# Reworking a nanobody against an FxDxF family PEP-CTERM protein

Target, an FxDxF family PEP-CTERM protein from Chitinibacteraceae, possibly a single domain of it: MKLVQTLIASVVLSVAAVSAQAQVYSWGQHGPLESKSALVNGSFTDYFNFSLSATSNISGLLTSVTIPTFVSLESAAVTLYKGAVDNNGNVQAGSTSVGSFALGDLKAKSFSSLGSGSYFYKVSGVTNGSLGGSYTLSSSANVAPVPEPETYALMGLGLVGLLAARRRKAK

Starting binder, a nanobody: QVQLQESGGGLVQPGGSLRLSCAASGDISRFALMGWYRQSPGKQRELVATIFQDGGTNHVYSVKGRFTISRENAKNAWYLQMNSLKPEDTGVYYCHADDEHARESWGQGTQVTVSS

This is the structural model for those sequences.
Amino acid sequence: MKLVQTLIASVVLSVAAVSAQAQVYSWGQHGPLESKSALVNGSFTDYFNFSLSATSNISGLLTSVTIPTFVSLESAAVTLYKGAVDNNGNVQAGSTSVGSFALGDLKAKSFSSLGSGSYFYKVSGVTNGSLGGSYTLSSSANVAPVPEPETYALMGLGLVGLLAARRRKAK
Amino acid sequence: QVQLQESGGGLVQPGGSLRLSCAASGDISRFALMGWYRQSPGKQRELVATIFQDGGTNHVYSVKGRFTISRENAKNAWYLQMNSLKPEDTGVYYCHADDEHARESWGQGTQVTVSS
């Protein structure tokens, strides 16, 4: 009885300390705007997986609604990583940070010329409301301009494709 | 994953000052963020201050103007300068970091006690 209760208490404490608050969300391929609101308690860490299909500029913003005494974040921060995280919160080896921003600035953080591939935001913070806290993570993405040599190459490939199509029709 | 060790805690009178240090076992220059948390008896651990890789800082409202986070990449260390200490600042202070690869590390804590 005491040994089983001790083991259960140790496991619960370990799970609560490590992962009880973590949520892993997925936006899939990032659209022009992604947004998610979450309710959180205590110390928390949440993840937002997504992918970029082309080189893009990303702007991220973290906001919070406060109901005094009841719903409040003491603080929160967001880090953007290139890489992935699984549904258990395990970060893929080789993931690397791109940059960070915090709650409280009402000013989006911009990340320029991010290549295609997998990315995630890590949101972490601490609540101080009696019912916990809330946040909204917003992320916008726009395809970045292609540098001139690559632009001419793409135009050339399109022209070749058009010329090939015309030849097929003439036959 | 680096190991973190706090130092500089102690007993101090109200209005006094302390400087906490966090020593990392490895290179901190590419850490995404570094910070300080504190925990009073019977309460949840709470954030105190954060410094980001780009040098930007964030302090919670209750310590703004009194506490300052800073870092020395060459020494693999960051600091919390605590001035105008109040009894409510009493607690165990922990350093915390997210490395370049989103791995979290925590120190074991150093006690700060503010009482006359």
């Amino acid at each position: 009885m005491k040994l089983v209760q001790t083991l259960i208490a140790s496991v619960v404490l370990s799970v609560a300390a490590v992962s009880a608050q973590a949520q892993v969300y997925s936006w899939g391929q990032h659209g022009p705007l992604e947004s998610k609101s979450a309710l959180v308690n205590g110390s928390f860490t949440d993840y937002f997986n997504f992918s970029l299909s082309a080189t893009s500029n990303i702007s991220g913003l973290l906001t919070s609604v406060t109901i005094p005494t009841f719903v409040s974040l003491e603080s929160a921060a967001v880090t953007l990583y290139k890489g992935a995280v699984d549904n258990n919160g395990n970060v893929q080896a080789g993931s690397t940070s791109v940059g960070s921003f915090a709650l409280g600035d009402l000013k989006a953080k911009s990340f320029s010329s991010l290549g295609s591939g997998s990315y995630f935001y890590k949101v972490s913070g601490v609540t101080n409301g009696s019912l916990g806290g809330s946040y909204t993570l917003s992320s916008s993405a726009n395809v970045a301009p292609v540098p001139e040599p690559e632009t001419y190459a793409l135009m050339g490939l399109g022209l070749v494709g058009l010329l090939a199509a015309r030849r097929r029709k003439a036959k | 994953q680096v190991q973190l060790q706090e130092s500089g805690g102690g007993l101090v009178q109200p209005g006094g000052s302390l400087r906490l240090s966090c020593a990392a076992s490895g290179d901190i220059s590419r850490f995404a963020l570094m910070g300080w948390y504190r925990q009073s008896p019977g309460k949840q651990r709470e954030l105190v201050a954060t410094i980001f890789q780009d040098g930007g800082t964030n302090h919670v409202y209750s310590v703004k103007g009194r506490f300052t986070i800073s870092r020395e990449n060459a020494k693999n260390a960051w600091y919390l300068q605590m001035n105008s200490l109040k009894p409510e600042d009493t607690g165990v202070y922990y350093c915390h970091a997210d490395d370049e690869h989103a791995r979290e590390s925590w120190g074991q804590g150093t006690q700060v006690t503010v009482s006359s």

Nothing here has been measured in a lab: the structures are computed, and each effect is called from how a structure prediction model rates the interface. Residues are numbered sequentially along each chain.

## Arg30→Leu/Phe52→Tyr/Asp98→Arg/Asp99→Glu

Problem: In the starting nanobody, Phe52 in CDR2 packs against target Ala77, Ser100 and Ala102, while Asp98 in CDR3 forms a salt bridge with target Lys122. Arg30 (CDR1) and Asp99 (CDR3) only graze target Ser97 and Tyr81. Can all four change together?

Solution: This variant underperforms the starting design in silico, which stays the incumbent. The model no longer places any of the four new side chains with confidence. One likely contributor is Arg98, which would set a positive charge opposite the positive Lys122, though the swaps can't be separated.

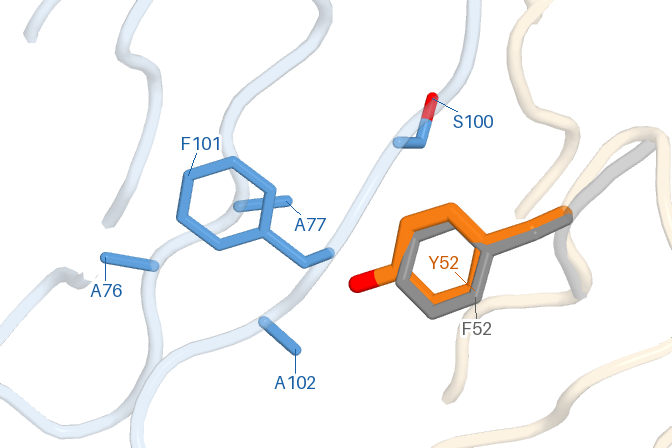
Phe52→Tyr, with the old side chain in gray, the new one in orange and target residues including Ala77, Ser100 and Ala102 in blue. Only one of the repeated predictions is pictured each time, with dashes for its possible hydrogen bonds; only those that persist from model to model count as bonds in the text.

## Arg30→Ile/Glu100→Gln/Ala102→Gly/Glu104→Met

Problem: Three of these swaps fall in CDR3. There, Glu100 pairs backbone to backbone with target Ser97, Ala102 nestles against target Tyr81, Val91 and Phe120, and Glu104 forms a second salt bridge with Lys122. Arg30 sits at the edge, near Ser97. What does changing all four do?

Solution: In silico, the incumbent outperforms the variant and is kept. None of the new residues has a dependable position. Met104 can't replace the charge of Glu104, and Gly102 has no side chain to offer the target's nonpolar residues; either loss may matter.

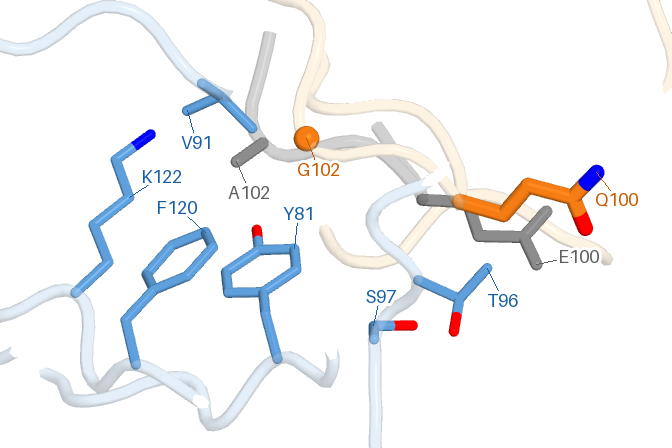
Glu100→Gln and Ala102→Gly, near target Tyr81, Val91, Ser97, Phe120 and Lys122.

## Ala32→Gly/Phe52→Leu/Asp54→Ile/Asp98→Ser

Problem: Two acids change here: Asp54 in CDR2, salt-bridged to target Lys109, and Asp98, salt-bridged to Lys122. Phe52 also gives up its ring, and Ala32 in CDR1, lightly touching target Thr79, Tyr81, Ser97 and Ser100, loses its methyl group. Does the interface hold?

Solution: The variant underperforms in silico, and the incumbent stands. The new side chains aren't confidently placed. Losing two negative charges that face lysines is a plausible reason, but this set says nothing definite about Leu52 or Gly32 individually.

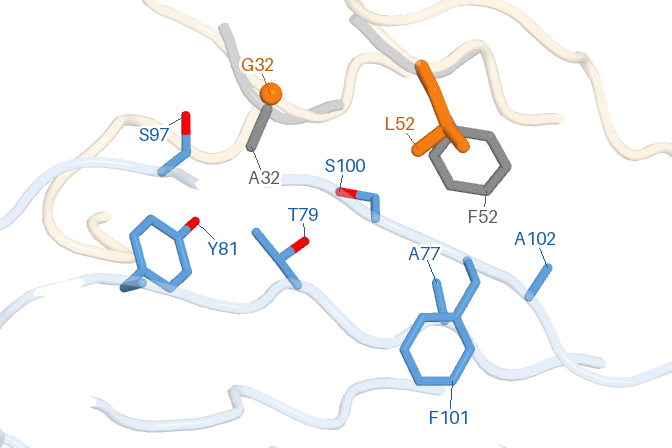
Phe52→Leu and Ala32→Gly, beside target Ala77, Thr79, Tyr81, Ser97 and Ser100.

## Glu100→Gln

Problem: Now a single swap. Glu100 meets target Ser97 through a backbone-to-backbone hydrogen bond. Gln is nearly the same size but carries no charge. Does the charge matter?

Solution: It hardly seems to: the variant performs on a par with the incumbent in silico, and the incumbent is retained. Gln100 keeps the same backbone pairing with Ser97, a bond that doesn't rely on the side chain, which probably explains the tie.

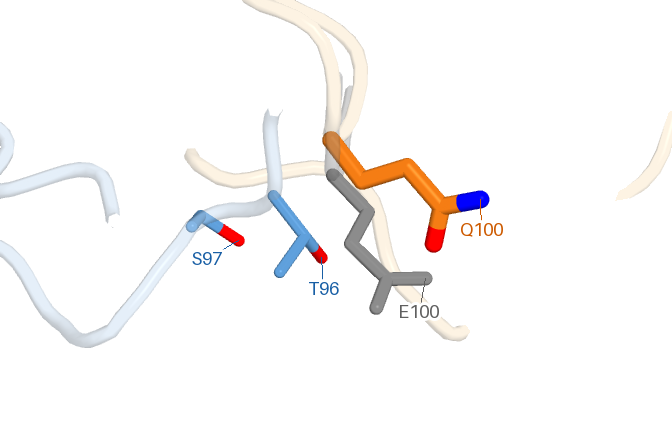
Glu100→Gln, with target Thr96 and Ser97.

## Asp98→Phe

Problem: Asp98 reaches Lys122 with a negative charge. Phe is large, aromatic and uncharged. Could bulk stand in for the salt bridge?

Solution: Apparently not. The single swap underperforms the incumbent in silico and isn't carried forward. Phe98 has no confident placement, so its contacts can't be read. The simplest inference is that an uncharged ring can't pair with the lysine as the acid did.

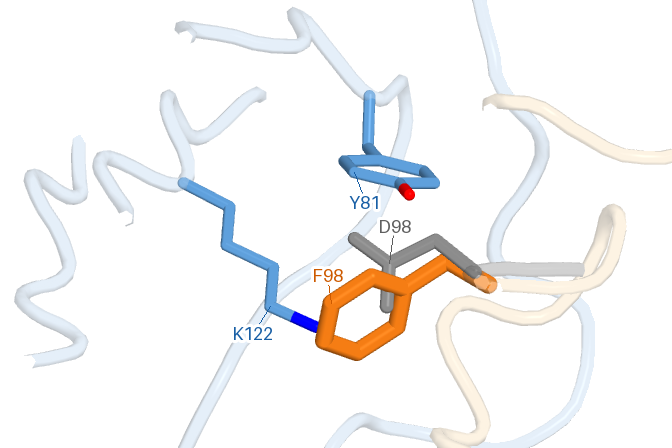
Asp98→Phe, near target Tyr81 and Lys122.

## Ala32→Met/Phe52→Leu/Gln53→Glu/Asn58→Ser

Problem: CDR3 is left alone. In CDR1, small Ala32 makes only light contact with the target. In CDR2, Phe52 covers Ala77, Ser100 and Ala102, Gln53 skims Ser97, and Asn58 rests on Ala102. Can these two loops use the surface better?

Solution: The variant outperforms the starting design in silico and becomes the incumbent. Met32 packs on Thr79, Tyr81, Ser97 and Gly99; Leu52 covers Ser100 and Phe101; Glu53 hydrogen-bonds to Ser100 and Ser58 to Ser75. Elsewhere, Leu47 gains contact with Val126, and the Asp99 backbone hydrogen-bonds to Tyr81. Met's extra nonpolar surface may help, but the gain belongs to the set.

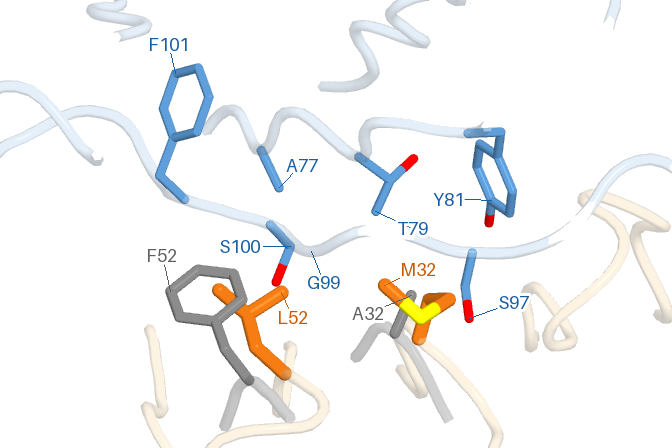
Ala32→Met and Phe52→Leu, around target Thr79, Tyr81, Ser97, Ser100 and Phe101.

## Met32→Leu/Leu52→Val/Asp98→Thr/Glu100→Ala

Problem: Met32 and Leu52 give way to other nonpolar residues, while Asp98, which bridges to and packs on Lys122, becomes Thr. Glu100, paired through its backbone with Ser97, becomes Ala. Is the new arrangement tolerant?

Solution: This variant falls far short of the incumbent in silico, so all four swaps are dropped. The model commits to no position for the new residues. Thr98 is uncharged, so losing the attraction to Lys122 is a reasonable suspect, though not an isolated one.

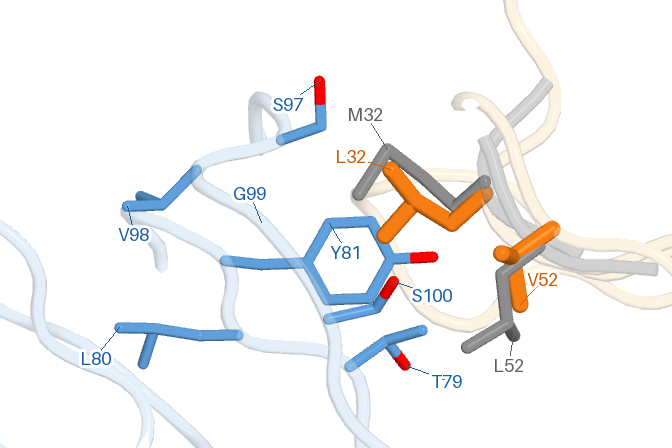
Met32→Leu and Leu52→Val, near target Thr79, Tyr81, Ser97, Gly99 and Ser100.

## Met32→Leu/Glu53→Tyr/His101→Ala/Ala102→Tyr

Problem: His101 in CDR3 uses its side chain to hydrogen-bond the backbone of target Ser95, and its neighbor Ala102 packs on Tyr81, Val91 and Phe120. Here the first is trimmed to Ala and the second enlarged to Tyr, while Met32 and the Ser100-bonded Glu53 change too. What follows?

Solution: The incumbent outperforms this variant by a wide margin in silico and remains in place. No new contact can be trusted. Ala101 can't make the side-chain bond of His101, and Tyr102 may be too bulky where Ala sat; the data don't separate these possibilities.

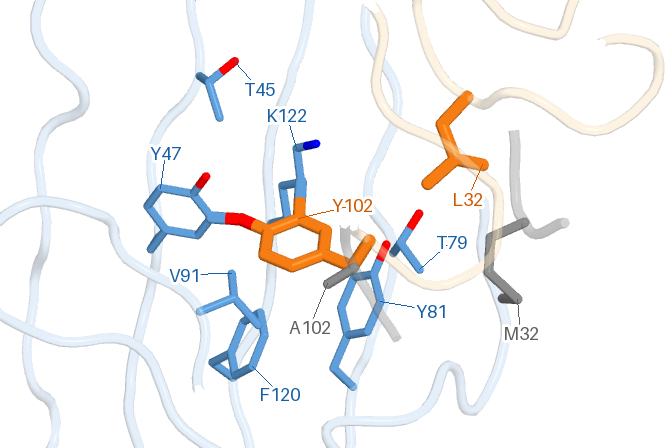
Ala102→Tyr and Met32→Leu, near target Thr79, Tyr81, Val91 and Phe120.

## Met32→Val/Leu52→Phe/Glu53→Lys/Ser58→Thr

Problem: All four positions from the incumbent's CDR1 and CDR2 change at once. Met32 packs on four target residues, Leu52 on Ser100 and Phe101, and Glu53 and Ser58 hydrogen-bond to Ser100 and Ser75. How replaceable is this group?

Solution: In silico the variant underperforms badly, and the incumbent is unchanged. The replacements have no reliable pose. Lys53 reverses the charge of Glu53, a possible factor, but nothing here pins the loss on one residue.

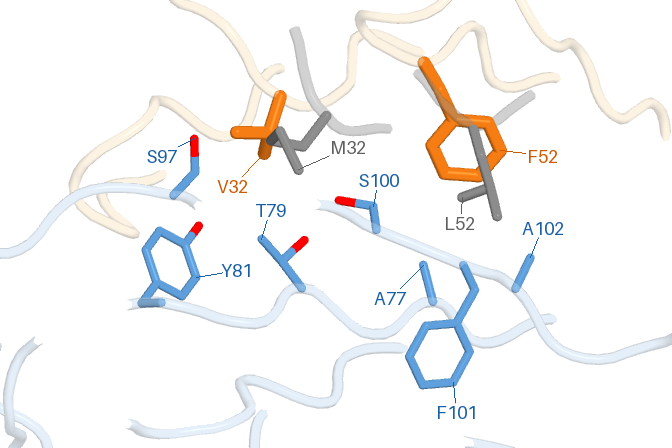
Met32→Val and Leu52→Phe, near target Ala77, Thr79, Ser97, Ser100 and Phe101.

## Met32→Pro

Problem: Met32 lies across Thr79, Tyr81, Ser97 and Gly99. Pro is also nonpolar but more compact. With nothing else altered, what does the switch do?

Solution: It outperforms the incumbent by a large margin in silico, and Pro32 is carried forward. Pro32 packs on Thr79 and Ser97, and its backbone hydrogen-bonds to Ser100. Contacts with Tyr81 and Gly99 go, as does Ala102's packing on Phe120. A compact nonpolar residue may simply fit better here, but the contact list doesn't account for so large a gain.

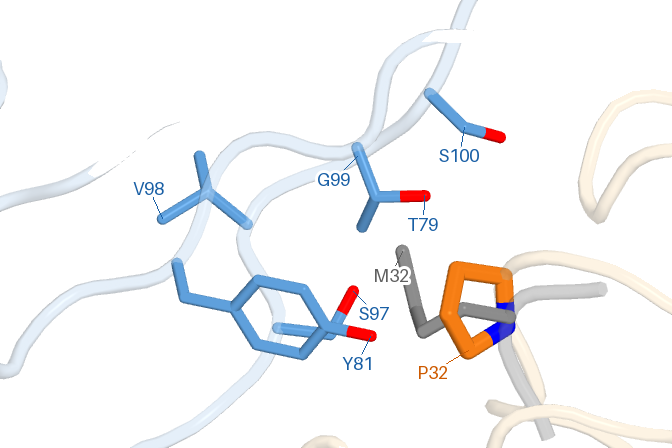
Met32→Pro, beside target Thr79, Tyr81, Ser97, Gly99 and Ser100.

## Arg30→Tyr/Leu52→Phe/Glu53→Asp/Asp98→Leu

Problem: On the Pro32 incumbent, Leu52 packs on Ser100 and Phe101, and Asp98 still bridges to Lys122. Arg30 and Glu53 make only light contact, Glu53 no longer holding its hydrogen bond. Do these four swaps suit the new background?

Solution: The variant is far behind the incumbent in silico and is set aside. None of the four lands in a confident position. Leu98 removes the charge facing Lys122, a likely contributor among several candidates.

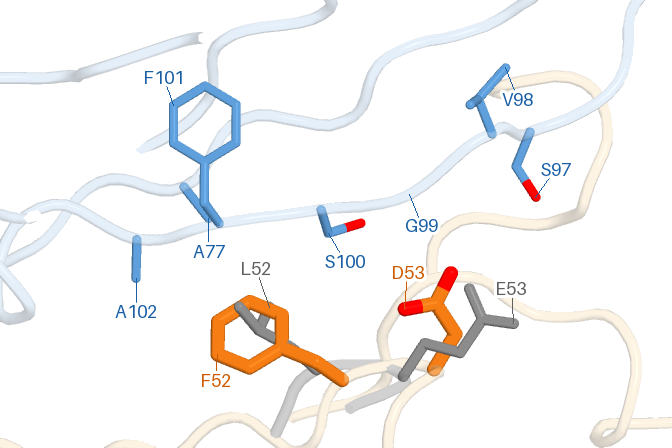
Leu52→Phe and Glu53→Asp, near target Ala77, Ser97, Gly99, Ser100 and Phe101.

## Asp99→Gly

Problem: Asp99 in CDR3 brushes against target Tyr81 and little more. Is a residue with so little contact free to become Gly?

Solution: No, going by the prediction: this lone swap underperforms the incumbent by a large margin in silico, and Asp99 stays. Yet Gly99 gains a backbone hydrogen bond to Tyr81. The contacts therefore don't explain the drop.

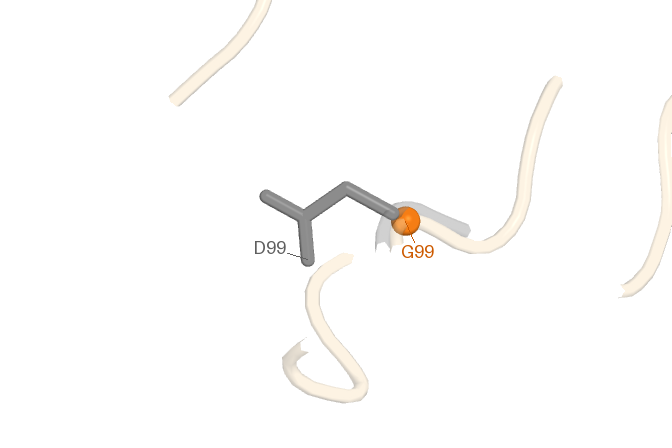
Asp99→Gly, with no target residue close enough to be drawn.

## Leu52→Phe

Problem: This swap returns position 52 to its original Phe, with the rest of the incumbent intact. Leu52 covers Ser100 and Phe101. Would the larger aromatic ring do as well?

Solution: The incumbent outperforms it strongly in silico, so Leu52 stays. Phe52 packs on Ala77, Phe101 and Ala102, losing Ser100. Its greater bulk may fit less well alongside Pro32, but the contacts alone don't show why the gap is so wide.

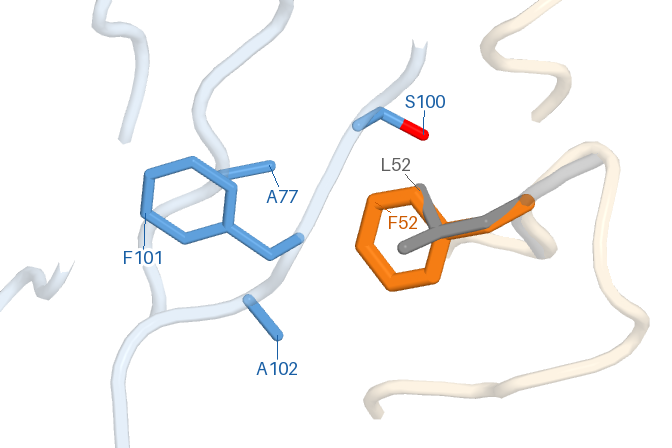
Leu52→Phe, near target Ala77, Ser100, Phe101 and Ala102.

## Glu100→His/His101→Tyr/Ala102→Val/Glu104→Trp

Problem: Four CDR3 residues change: Glu100, backbone-paired with Ser97; His101, bonded to the Ser95 backbone; Ala102, packed on Tyr81 and Val91; and Glu104, bridged to Lys122. Can larger side chains take over at 101, 102 and 104?

Solution: The variant trails the incumbent by a wide margin in silico and is not adopted. The new side chains have no trustworthy placement. Trp104 lacks the negative charge that met Lys122, one plausible cause within a mixed set.

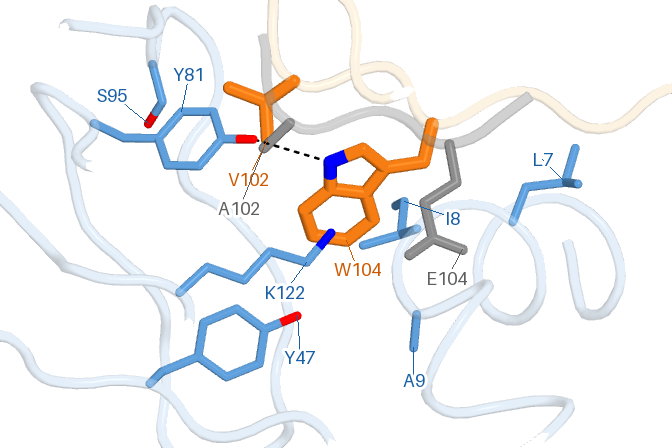
Ala102→Val and Glu104→Trp, near target Tyr81, Ser95 and Lys122.

## Glu100→Gln, on the Pro32 incumbent

Problem: The earlier neutral-for-acidic swap returns in a changed background. Glu100 still pairs with Ser97 through its backbone. Does the charge matter now?

Solution: The two designs are level in silico, and the incumbent keeps its place. Gln100 preserves the pairing, though Leu52 loses its packing on Ser100. As before, a backbone bond likely makes the side chain's charge dispensable.

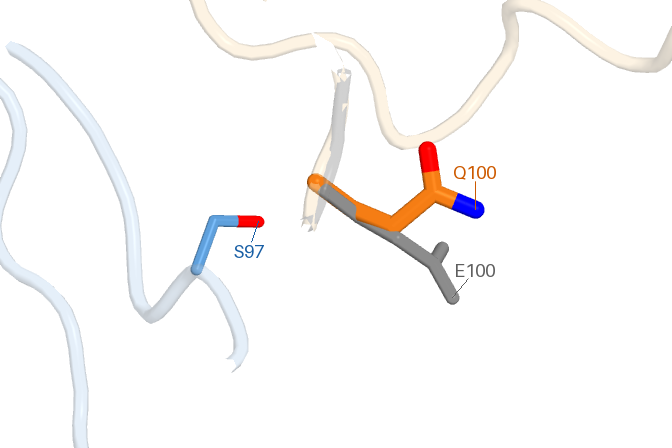
Glu100→Gln on the Pro32 background, with target Ser97.

## Asp98→Ser/Glu100→Arg/His101→Arg/Glu104→Asp

Problem: Both CDR3 partners of Lys122 are altered: Asp98 becomes uncharged Ser, and Glu104 becomes Asp, still acidic but shorter. Glu100 and His101, near Ser97 and Ser95, both become Arg. Can the loop absorb this?

Solution: It underperforms the incumbent by a large margin in silico, and no swap is kept. No new contact is confidently modelled. The set makes CDR3 much more positive near a lysine, which may be unfavorable.

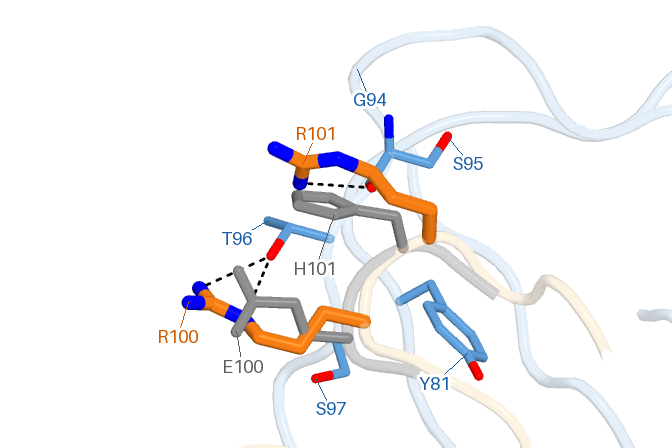
Glu100→Arg and His101→Arg, near target Tyr81, Ser95, Thr96 and Ser97.

## Ser58→Thr

Problem: In the incumbent, Ser58 in CDR2 makes only slight contact with target Ser75. Thr keeps the hydroxyl and adds a methyl group. Is that enough to matter?

Solution: The variant neither outperforms nor underperforms the incumbent in silico, so Ser58 remains. Thr58 lightly touches Ser75 and Ala102. So small a change at the margin would be expected to have little effect.

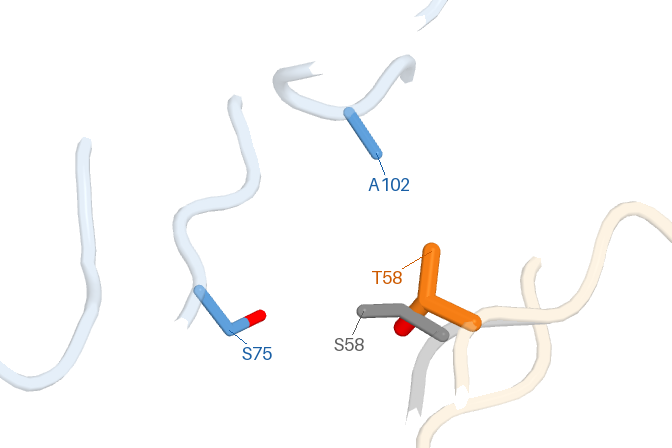
Ser58→Thr, with target Ser75 and Ala102.

## Asp54→Gly/Asp98→Phe/Glu100→His/Glu104→Ile

Problem: Asp54 bridges to Lys109, while Asp98 and Glu104 both bridge to Lys122. All three acids go, along with Glu100. What remains without them?

Solution: The variant falls far below the incumbent in silico and is rejected. The new residues have no confident pose. Removing every acid that pairs with a target lysine is the likeliest reason, though their separate shares are unknown.

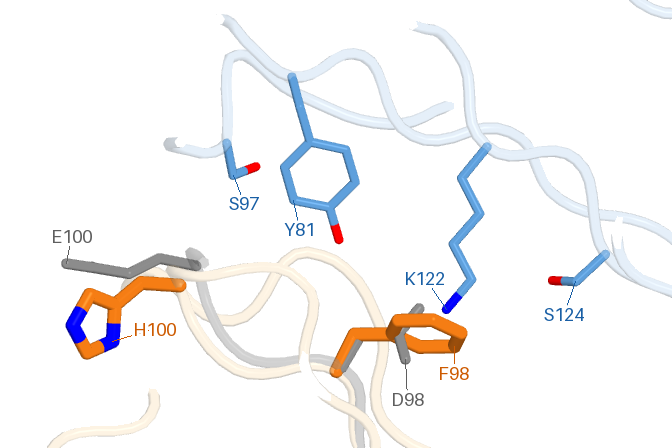
Asp98→Phe and Glu100→His, near target Tyr81, Ser97, Lys122 and Ser124.

## What this target wants from a binder

The overall best is the Pro32 incumbent, which differs from the start by Ala32→Pro, Phe52→Leu, Gln53→Glu and Asn58→Ser. It far outperforms the starting design in silico, with a moderately confident predicted interface.

Final binder: QVQLQESGGGLVQPGGSLRLSCAASGDISRFPLMGWYRQSPGKQRELVATILEDGGTSHVYSVKGRFTISRENAKNAWYLQMNSLKPEDTGVYYCHADDEHARESWGQGTQVTVSS

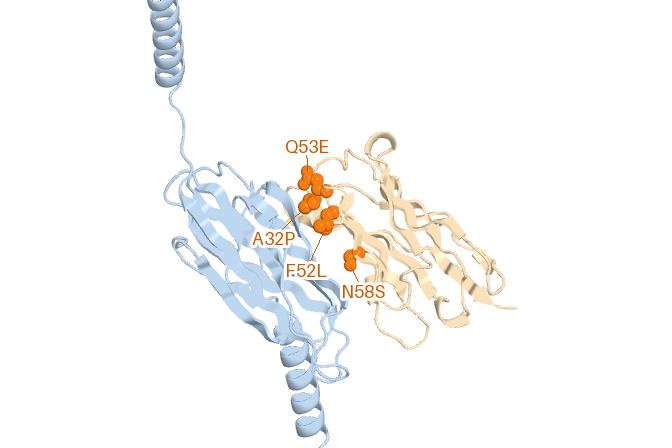
The whole final complex, target in pale blue and binder in pale orange, with the side chains that differ from the start shown as orange spheres.

The predictions favor acids opposite the target's lysines: Asp54 for Lys109, and Asp98 with Glu104 for Lys122. Only Asp98→Phe was tested alone, but every set that removed one of these acids also lost. Position 32 favors compact, nonpolar Pro over Met, and position 52 favors Leu over Phe once Pro32 is present.

In CDR3, the predictions favor keeping His101, whose side chain reaches the Ser95 backbone, and small Ala102 against Tyr81 and Val91, though both were changed only in sets. Asp99 is best left alone, for reasons the contacts don't reveal. Position 100 accepts Gln as well as Glu, and position 58 accepts Thr as well as Ser. What to avoid, above all, is trading the lysine-facing acids for neutral or positive side chains.